Designing a nanobody against eukaryotic translation initiation factor 2D

The target, from Schizaphis graminum: MHRTEISVLNTDTKKNLKKKINNIEMTVNNRSGNKKVTLVNNLELYGVDVLKFSKECQHGVAASTTINDIPNAQNRQVQIQGSQVPFVYKLLTDQYKIPAKFIRGHETYIKKQKK

The starting nanobody, numbered sequentially like the target: DVQLVESGGGLVQPGGSLRLSCAYSGSSSTLVAMDWYRQAPGKERELVAGIYVGKSGYADSTNYADSVKGRFTISRDSAKNTVYLQMNSLKPEDTAVYYCNARFLNDESLEEYWGQGTQVTVSS

Co-folded model of the target and the binder:
Amino acid sequence: MHRTEISVLNTDTKKNLKKKINNIEMTVNNRSGNKKVTLVNNLELYGVDVLKFSKECQHGVAASTTINDIPNAQNRQVQIQGSQVPFVYKLLTDQYKIPAKFIRGHETYIKKQKK
Amino acid sequence: DVQLVESGGGLVQPGGSLRLSCAYSGSSSTLVAMDWYRQAPGKERELVAGIYVGKSGYADSTNYADSVKGRFTISRDSAKNTVYLQMNSLKPEDTAVYYCNARFLNDESLEEYWGQGTQVTVSS
Repeated sequence: MHRTEISVLNTDTKKNLKKKINNIEMTVNNRSGNKKVTLVNNLELYGVDVLKFSKECQHGVAASTTINDIPNAQNRQVQIQGSQVPFVYKLLTDQYKIPAKFIRGHETYIKKQKK
Repeated sequence: DVQLVESGGGLVQPGGSLRLSCAYSGSSSTLVAMDWYRQAPGKERELVAGIYVGKSGYADSTNYADSVKGRFTISRDSAKNTVYLQMNSLKPEDTAVYYCNARFLNDESLEEYWGQGTQVTVSS
């Protein structure tokens, strides 16, 4: 195989470059009764270690956490007891240095609190 | 323009070892994560191991599929812009094409790149 063919193969491989640009997503869901949980998705896409992140949340808000596998995803979800969006947002922006434009759920949370 | 080049694949006997390399170049963005995936003929691509680049003052973090824990080790040499997958105690079921997947973050986007793949064959 001569050099030109090798270059073409490398160029074709580059065409698999972008799949999807998923934001980190924070949602607050109701559990049983009036209890709430905060779900955080797509952390591992941004290089956030979910085991370490989960422990940081446990310590920071004094609440239990669970790491959930998502069906057909290679990207685990962190679940935190309670309504913890402000803490999670600050942790991601301040400690993990993830720009706010890549984090969803903070604006929706603020709108719901104003009601 | 980002380039990913896998190397280190080959034919090896059961119980043997291989070291895969994924070298990256041409990025003005910051590497935030690198994963190794594998795909056997007729099967879906599956995650093997991942490394998450530690922030200032923190060590890198790693994650492994259950089927490779204790046998495979992922590591990074930032000076060489290379991530390694050390594969020990190889079994025939480890036979697959191995792909590296790199994610870079810049001010505008999170970008994902795939390598071309390197064949690993474990057979007597």

All structures and binding outcomes here are computed predictions, not laboratory measurements.

The first step makes V32E, D107E and E111P in the binder. V32 rests on target Y46, the D107 backbone hydrogen-bonds to target K101, and E111 touches target K18. Is this favourable for binding?

Result: Strongly unfavourable, the model predicts, and the starting design stays. The variant cannot be placed reliably. A charge beside Y46 or a proline constraining CDR3 could be responsible.

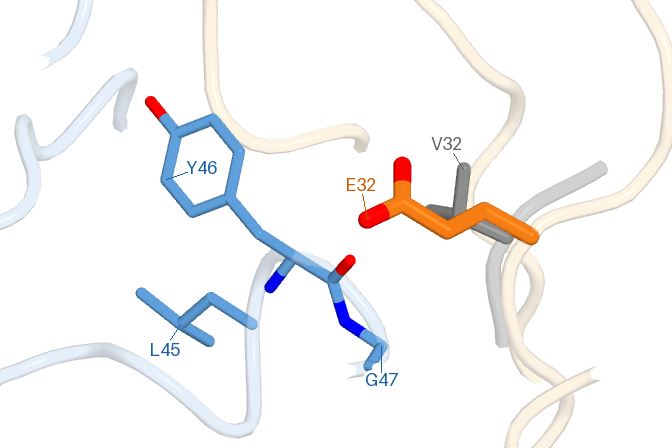
V32E overlaid on the earlier pose near target L45, Y46 and G47, with the old side chain gray, the new orange and the target blue. Throughout, dashed lines are the polar contacts of just the one model drawn; the discussion ignores those that don't recur across predictions.

Next come K55R, D107K and L110G. K55 lies against target Y96 and K97, D107 bonds to target K101, and L110 touches target L45 and Y46. What happens to binding?

Result: It likely goes up, and all three are kept. The pose shifts: R55 hydrogen-bonds to the target's Y96 backbone, and K107 retains the K101 bond. G110 and E112 form backbone-to-backbone bonds with target I21 and K19, respectively. Removing leucine's bulk may let CDR3 lie closer, though no mutation is isolated.

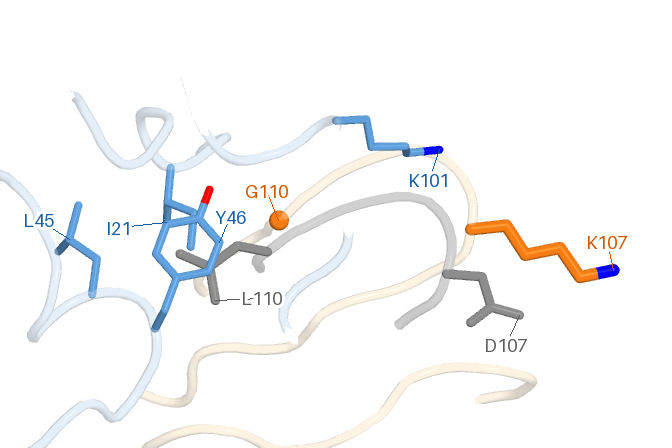
L110G and D107K with target I21, L45, Y46 and K101.

Now consider Y58N and S109A. In the shifted pose, Y58 hydrogen-bonds to target E56 and touches Q95 and Y96, while S109 meets target K20. Would this variant bind better or worse than the best design so far?

Result: About the same is predicted, so neither is kept. The pose moves, A109 still meets K20, and N58 has no lasting contact. Tyrosine's contacts seem dispensable here.

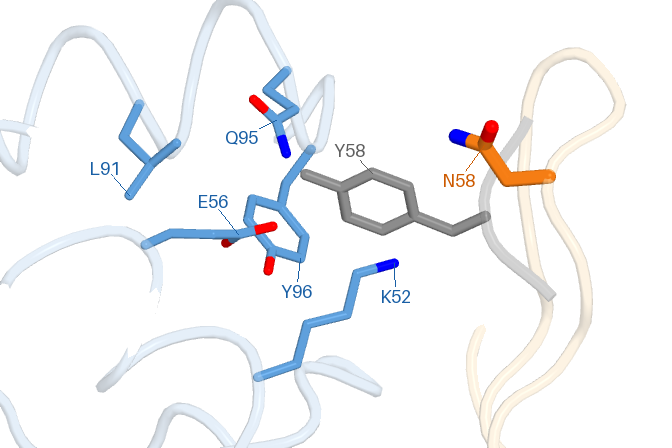
Y58N with target K52, E56, L91, Q95 and Y96.

Take R103V with G110S. R103 hydrogen-bonds to the backbone of target E44 and L45, and G110 pairs with target I21. Would these be worth keeping?

Result: No, predicted binding declines sharply, with no dependable pose. Valine cannot make arginine's side-chain hydrogen bonds, and serine may crowd the backbone pairing.

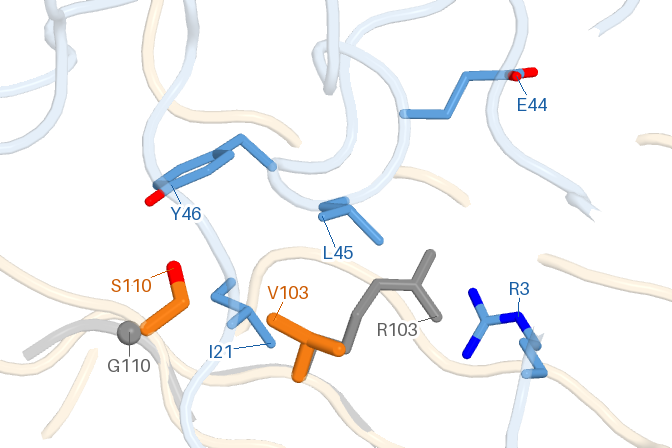
R103V and G110S overlaid on the earlier pose near target R3, I21, E44, L45 and Y46.

The next step combines V32E, L105M and S109T. V32 and L105 both contact target Y46, and S109 touches target K20. How would you describe the impact?

Result: Very negative, most likely, and the binder's position is uncertain. Both variants containing V32E fare badly, hinting that Y46 prefers a nonpolar neighbour.

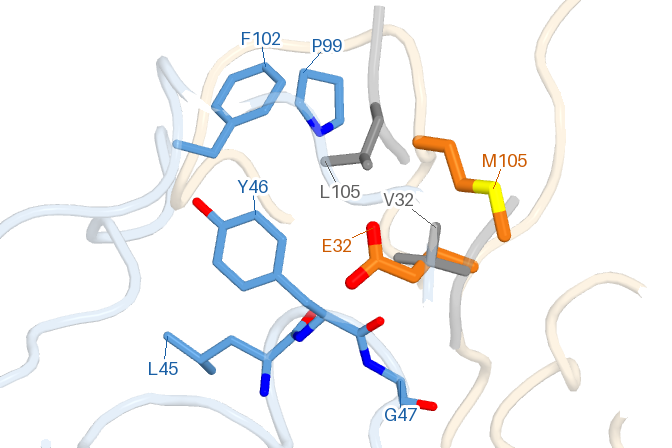
V32E and L105M overlaid on the earlier pose near target L45, Y46, G47, P99 and F102.

Try Y52F and E112T. Y52 hydrogen-bonds to target E44 and lies along G47, V48 and D49. E112 pairs with the target's K19 backbone and touches I21. Is the change favourable?

Result: It is predicted to be highly unfavourable, with no convincing placement. Phenylalanine lacks tyrosine's hydrogen-bonding hydroxyl, but the shorter side chain at 112 could equally be the cause.

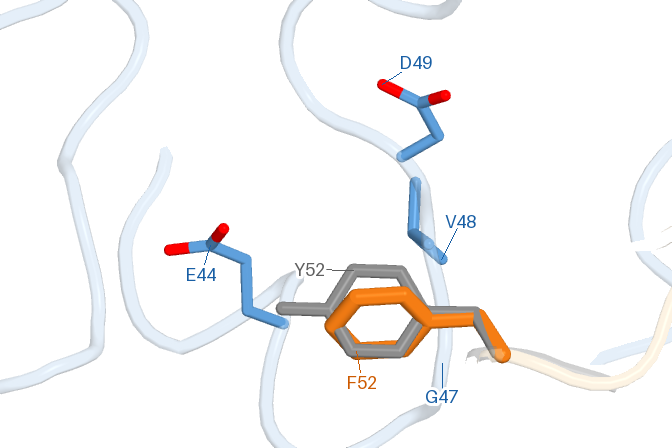
Y52F overlaid on the earlier pose near target E44, G47, V48 and D49.

Now N106K accompanies S109A. N106 only grazes target F102, and S109 sits against target K20. What happens to binding?

Result: It likely rises, and both are carried forward. K106 and A109 touch the same residues as before, so the contacts do not explain the gain.

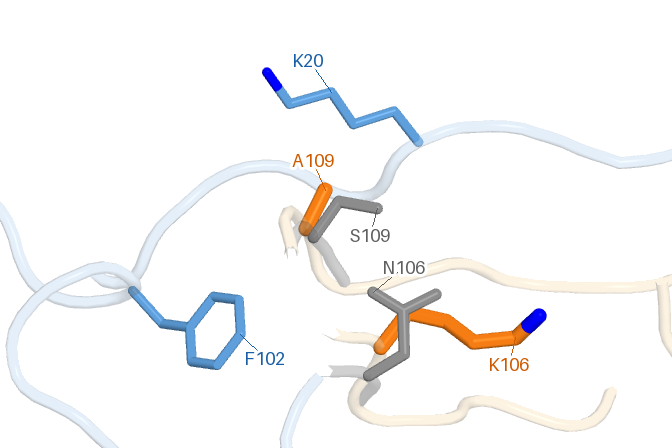
S109A and N106K with target K20 and F102.

Consider Y52N, L105N and E112P. Y52 spans target E44 and G47 through D49, L105 contacts target Y46 and F102, and E112 pairs with target K19. Would binding be better or worse?

Result: Far worse, by prediction, with no clear pose. Asparagines offer less nonpolar surface, and proline lacks the backbone NH that pairing may need.

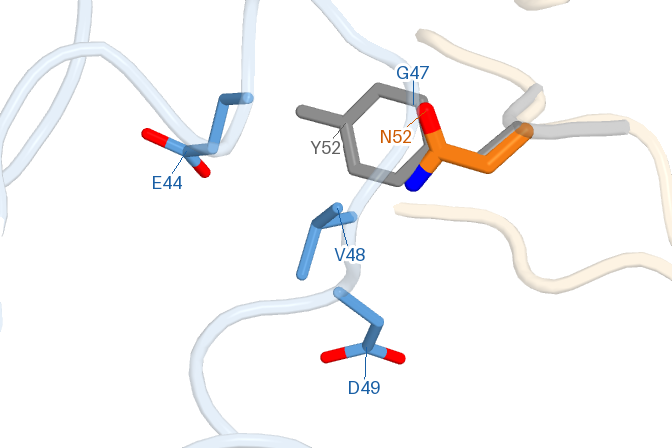
Y52N overlaid on the earlier pose near target E44, G47, V48 and D49.

Y58S comes with E112T. Y58 bonds to target E56 and touches Y96, while E112 lies along target K19 and I21. Is this pair worth adopting?

Result: No, modelled binding falls steeply and the placement is unreliable. Since Y58N was tolerated and E112T appeared in an earlier large drop, suspicion leans toward E112T.

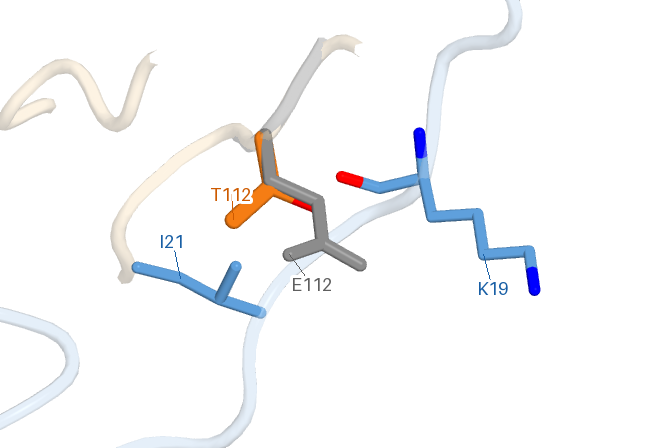
E112T overlaid on the earlier pose near target K19 and I21.

Next are Y58L and E111A. Y58 contacts target E56 and Y96, and E111 forms a salt bridge with target K18. What is the impact?

Result: Most likely strongly negative, with no trustworthy pose. Alanine cannot keep the salt bridge, and leucine offers E56 no polar partner; either may matter.

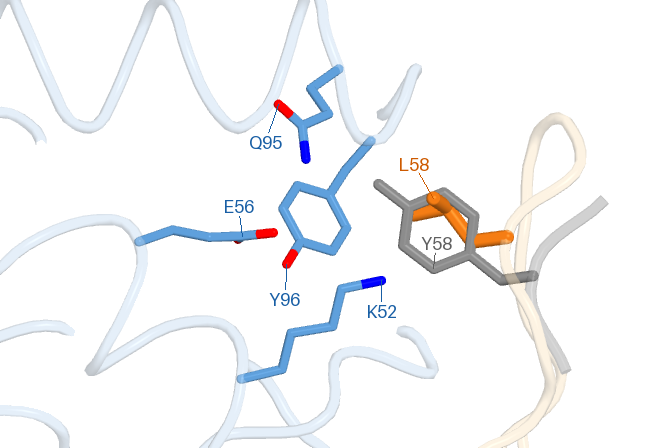
Y58L with target K52, E56, Q95 and Y96.

Take M34V and Y58R. M34 has no persistent target contact, while Y58 meets target E56 and Y96. Is this favourable?

Result: Favourable, the model predicts, and both join the best design so far. R58 forms a salt bridge with E56 and hydrogen-bonds to Y96, and binder D1 now touches target K18. Charge pairing plausibly helps, although V34, still without steady contact, could act indirectly.

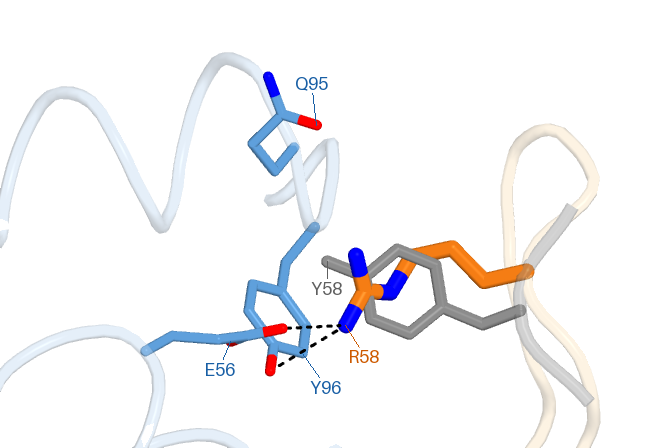
Y58R with target E56, Q95 and Y96.

Now try R55T and E108F. R55 hydrogen-bonds to the backbone of target Y96 and K97, and E108 brushes target F102. What happens to binding?

Result: It likely drops a long way, and no pose is convincing. Threonine is probably too short for arginine's bonds, though the added ring at 108 may also interfere.

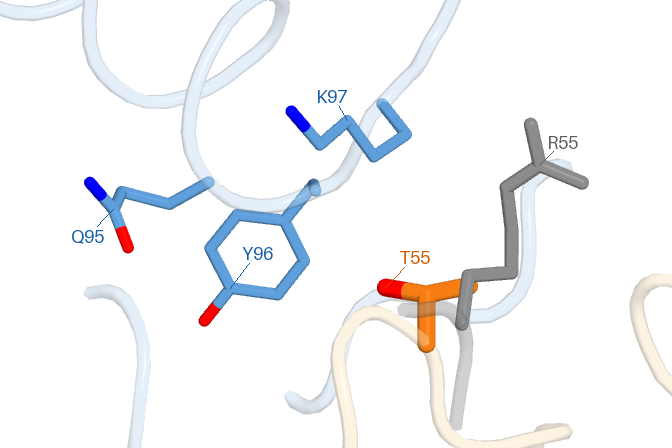
R55T overlaid on the earlier pose near target Q95, Y96 and K97.

The following step pairs S56P with E112G. S56 touches target K97, and E112 contacts target K19 and I21. Better or worse than the best design so far?

Result: Much worse is predicted, and the binder cannot be positioned with confidence. Proline may distort CDR2, while glycine removes side-chain packing and may loosen CDR3.

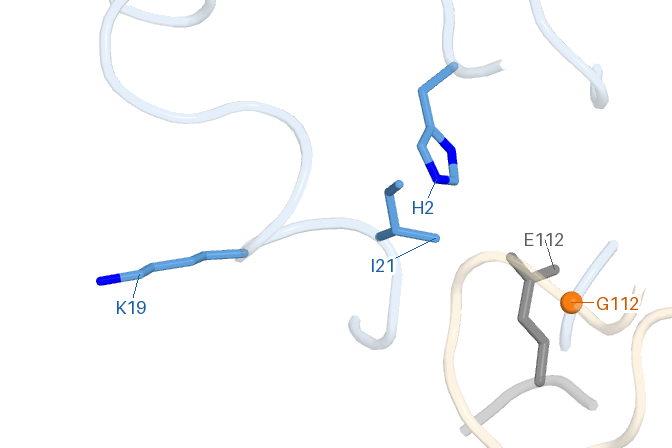
E112G with target H2, K19 and I21.

Consider R55F and A109S. R55 bonds to the target backbone at Y96 and K97, and A109 rests on target K20. Are they worth keeping?

Result: No, predicted binding declines. F55 only skims Y96, and R58 loses its hydrogen bond there. S109 still touches K20, while at target K18, binder E111 gains a salt bridge and D1 loses contact. The missing arginine bonds are a likely cause.

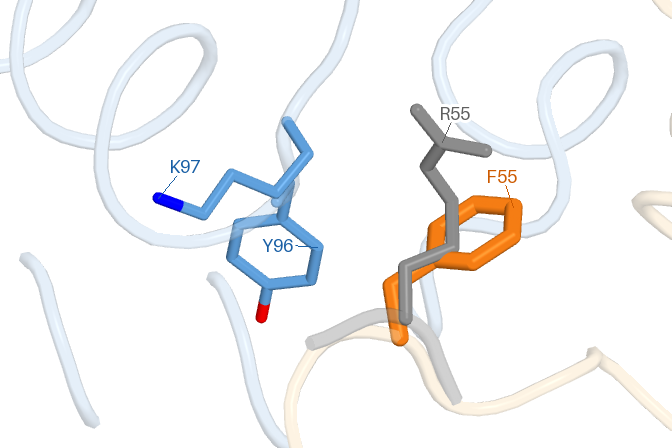
R55F with target Y96 and K97.

Next come R55E, R58F and L105Y. Both arginines bond to target Y96, R58 also pairs with target E56, and L105 touches target Y46 and F102. How would you describe the impact?

Result: Severely negative, most likely, with no reliable pose. Neither replacement can reproduce the arginines' bonds, and tyrosine may be too bulky at 105.

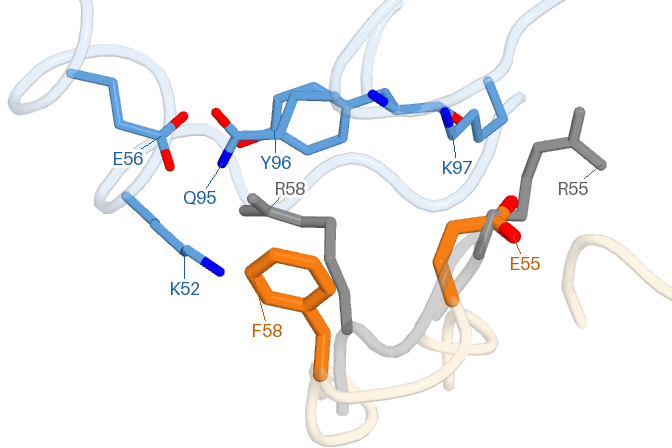
R55E and R58F with target K52, E56, Q95, Y96 and K97.

Try Y52V with R55I. Y52 covers target E44 and G47 through D49, and R55 reaches the target's Y96 and K97 backbone. Is this favourable?

Result: Very unfavourable, by prediction, and the placement is unclear. Both replacements are shorter and nonpolar, probably sacrificing packing and hydrogen bonds together.

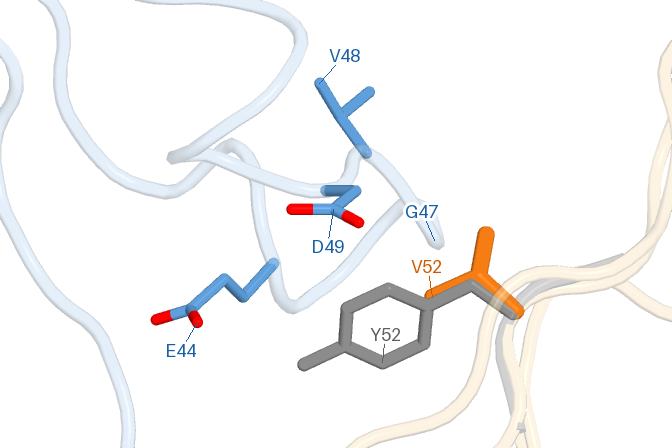
Y52V overlaid on the earlier pose near target E44, G47, V48 and D49.

Now K107D restores the original aspartate, alongside Y113I. The K107 backbone bonds to target K101, and Y113 touches target K18. What happens to binding?

Result: It likely improves, and both are kept. D107 holds the same bond, while I113 contacts target N16 as well as K18. Binder V2 gains a backbone bond to K18, though D1's packing there and binder Q116's bond to target K15 are lost. Isoleucine may fit this stretch better, or aspartate may suit the nearby lysine.

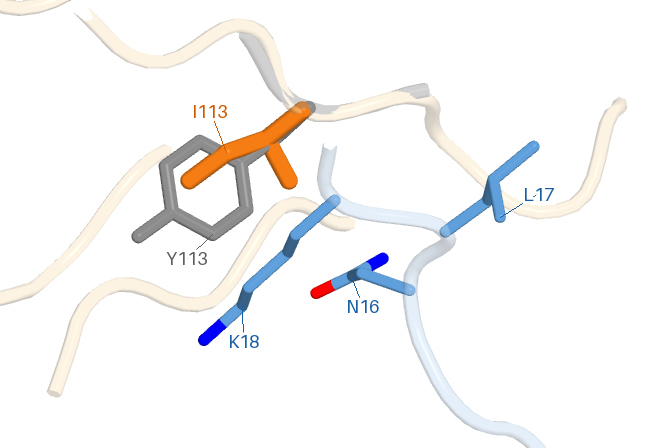
Y113I with target N16, L17 and K18.

Take R103F, E111L and E112R. R103 bonds to the target's E44 and L45 backbone, E111 touches target K18, and E112 pairs with target K19. Would binding be better or worse?

Result: Far worse, the model predicts, without a dependable pose. Phenylalanine cannot make R103's side-chain bonds, and trading two acids for leucine and arginine probably suits this lysine-rich stretch poorly.

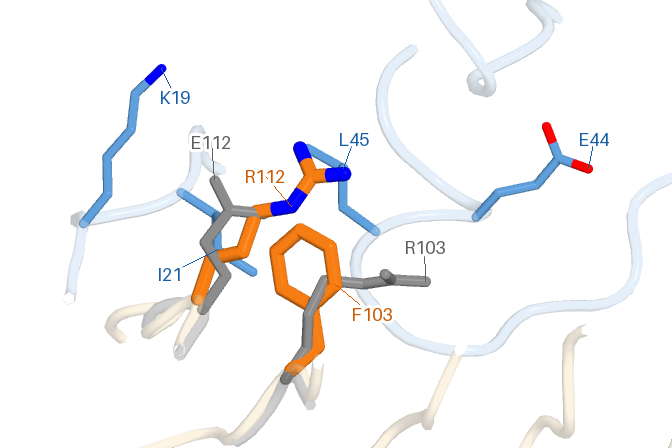
E112R and R103F overlaid on the earlier pose near target K19, I21, E44 and L45.

The best design overall carries M34V, K55R, Y58R, N106K, S109A, L110G and Y113I. It is predicted to bind far better than the starting nanobody, with a confidently modelled interface.

Its sequence: DVQLVESGGGLVQPGGSLRLSCAYSGSSSTLVAVDWYRQAPGKERELVAGIYVGRSGRADSTNYADSVKGRFTISRDSAKNTVYLQMNSLKPEDTAVYYCNARFLKDEAGEEIWGQGTQVTVSS

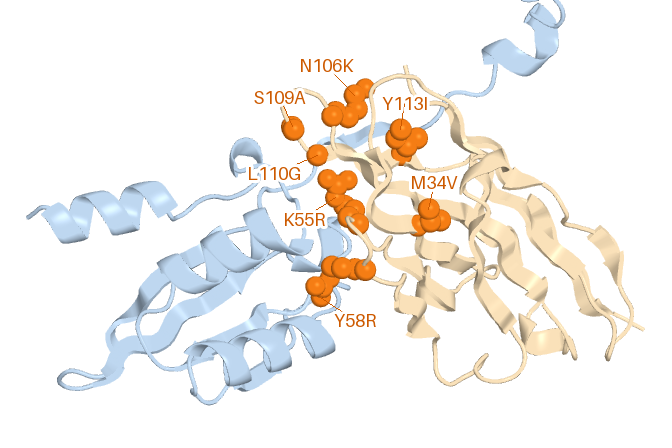
The final complex, with the target pale blue, the binder pale orange and side chains that differ from the start as orange spheres.

The predictions favor a binder whose residues 110 to 114 run along target N16 to I21 and pair with its backbone, with glycine at 110, glutamates at 111 and 112, and isoleucine at 113. Around target E44 to D49, they favor tyrosine at binder position 52, arginine at 103 for backbone hydrogen bonds, and nonpolar V32 and L105 against Y46. Arginines at binder positions 55 and 58 suit the target's Y96 and K97 backbone and acidic E56. Position 107 bonds through its backbone and accepts aspartate or lysine.

The predictions argue against a charge at 32, prolines in the contacting loops, and replacing Y52, R55, R103 or E112. Because every step combined mutations, each of these preferences remains an inference.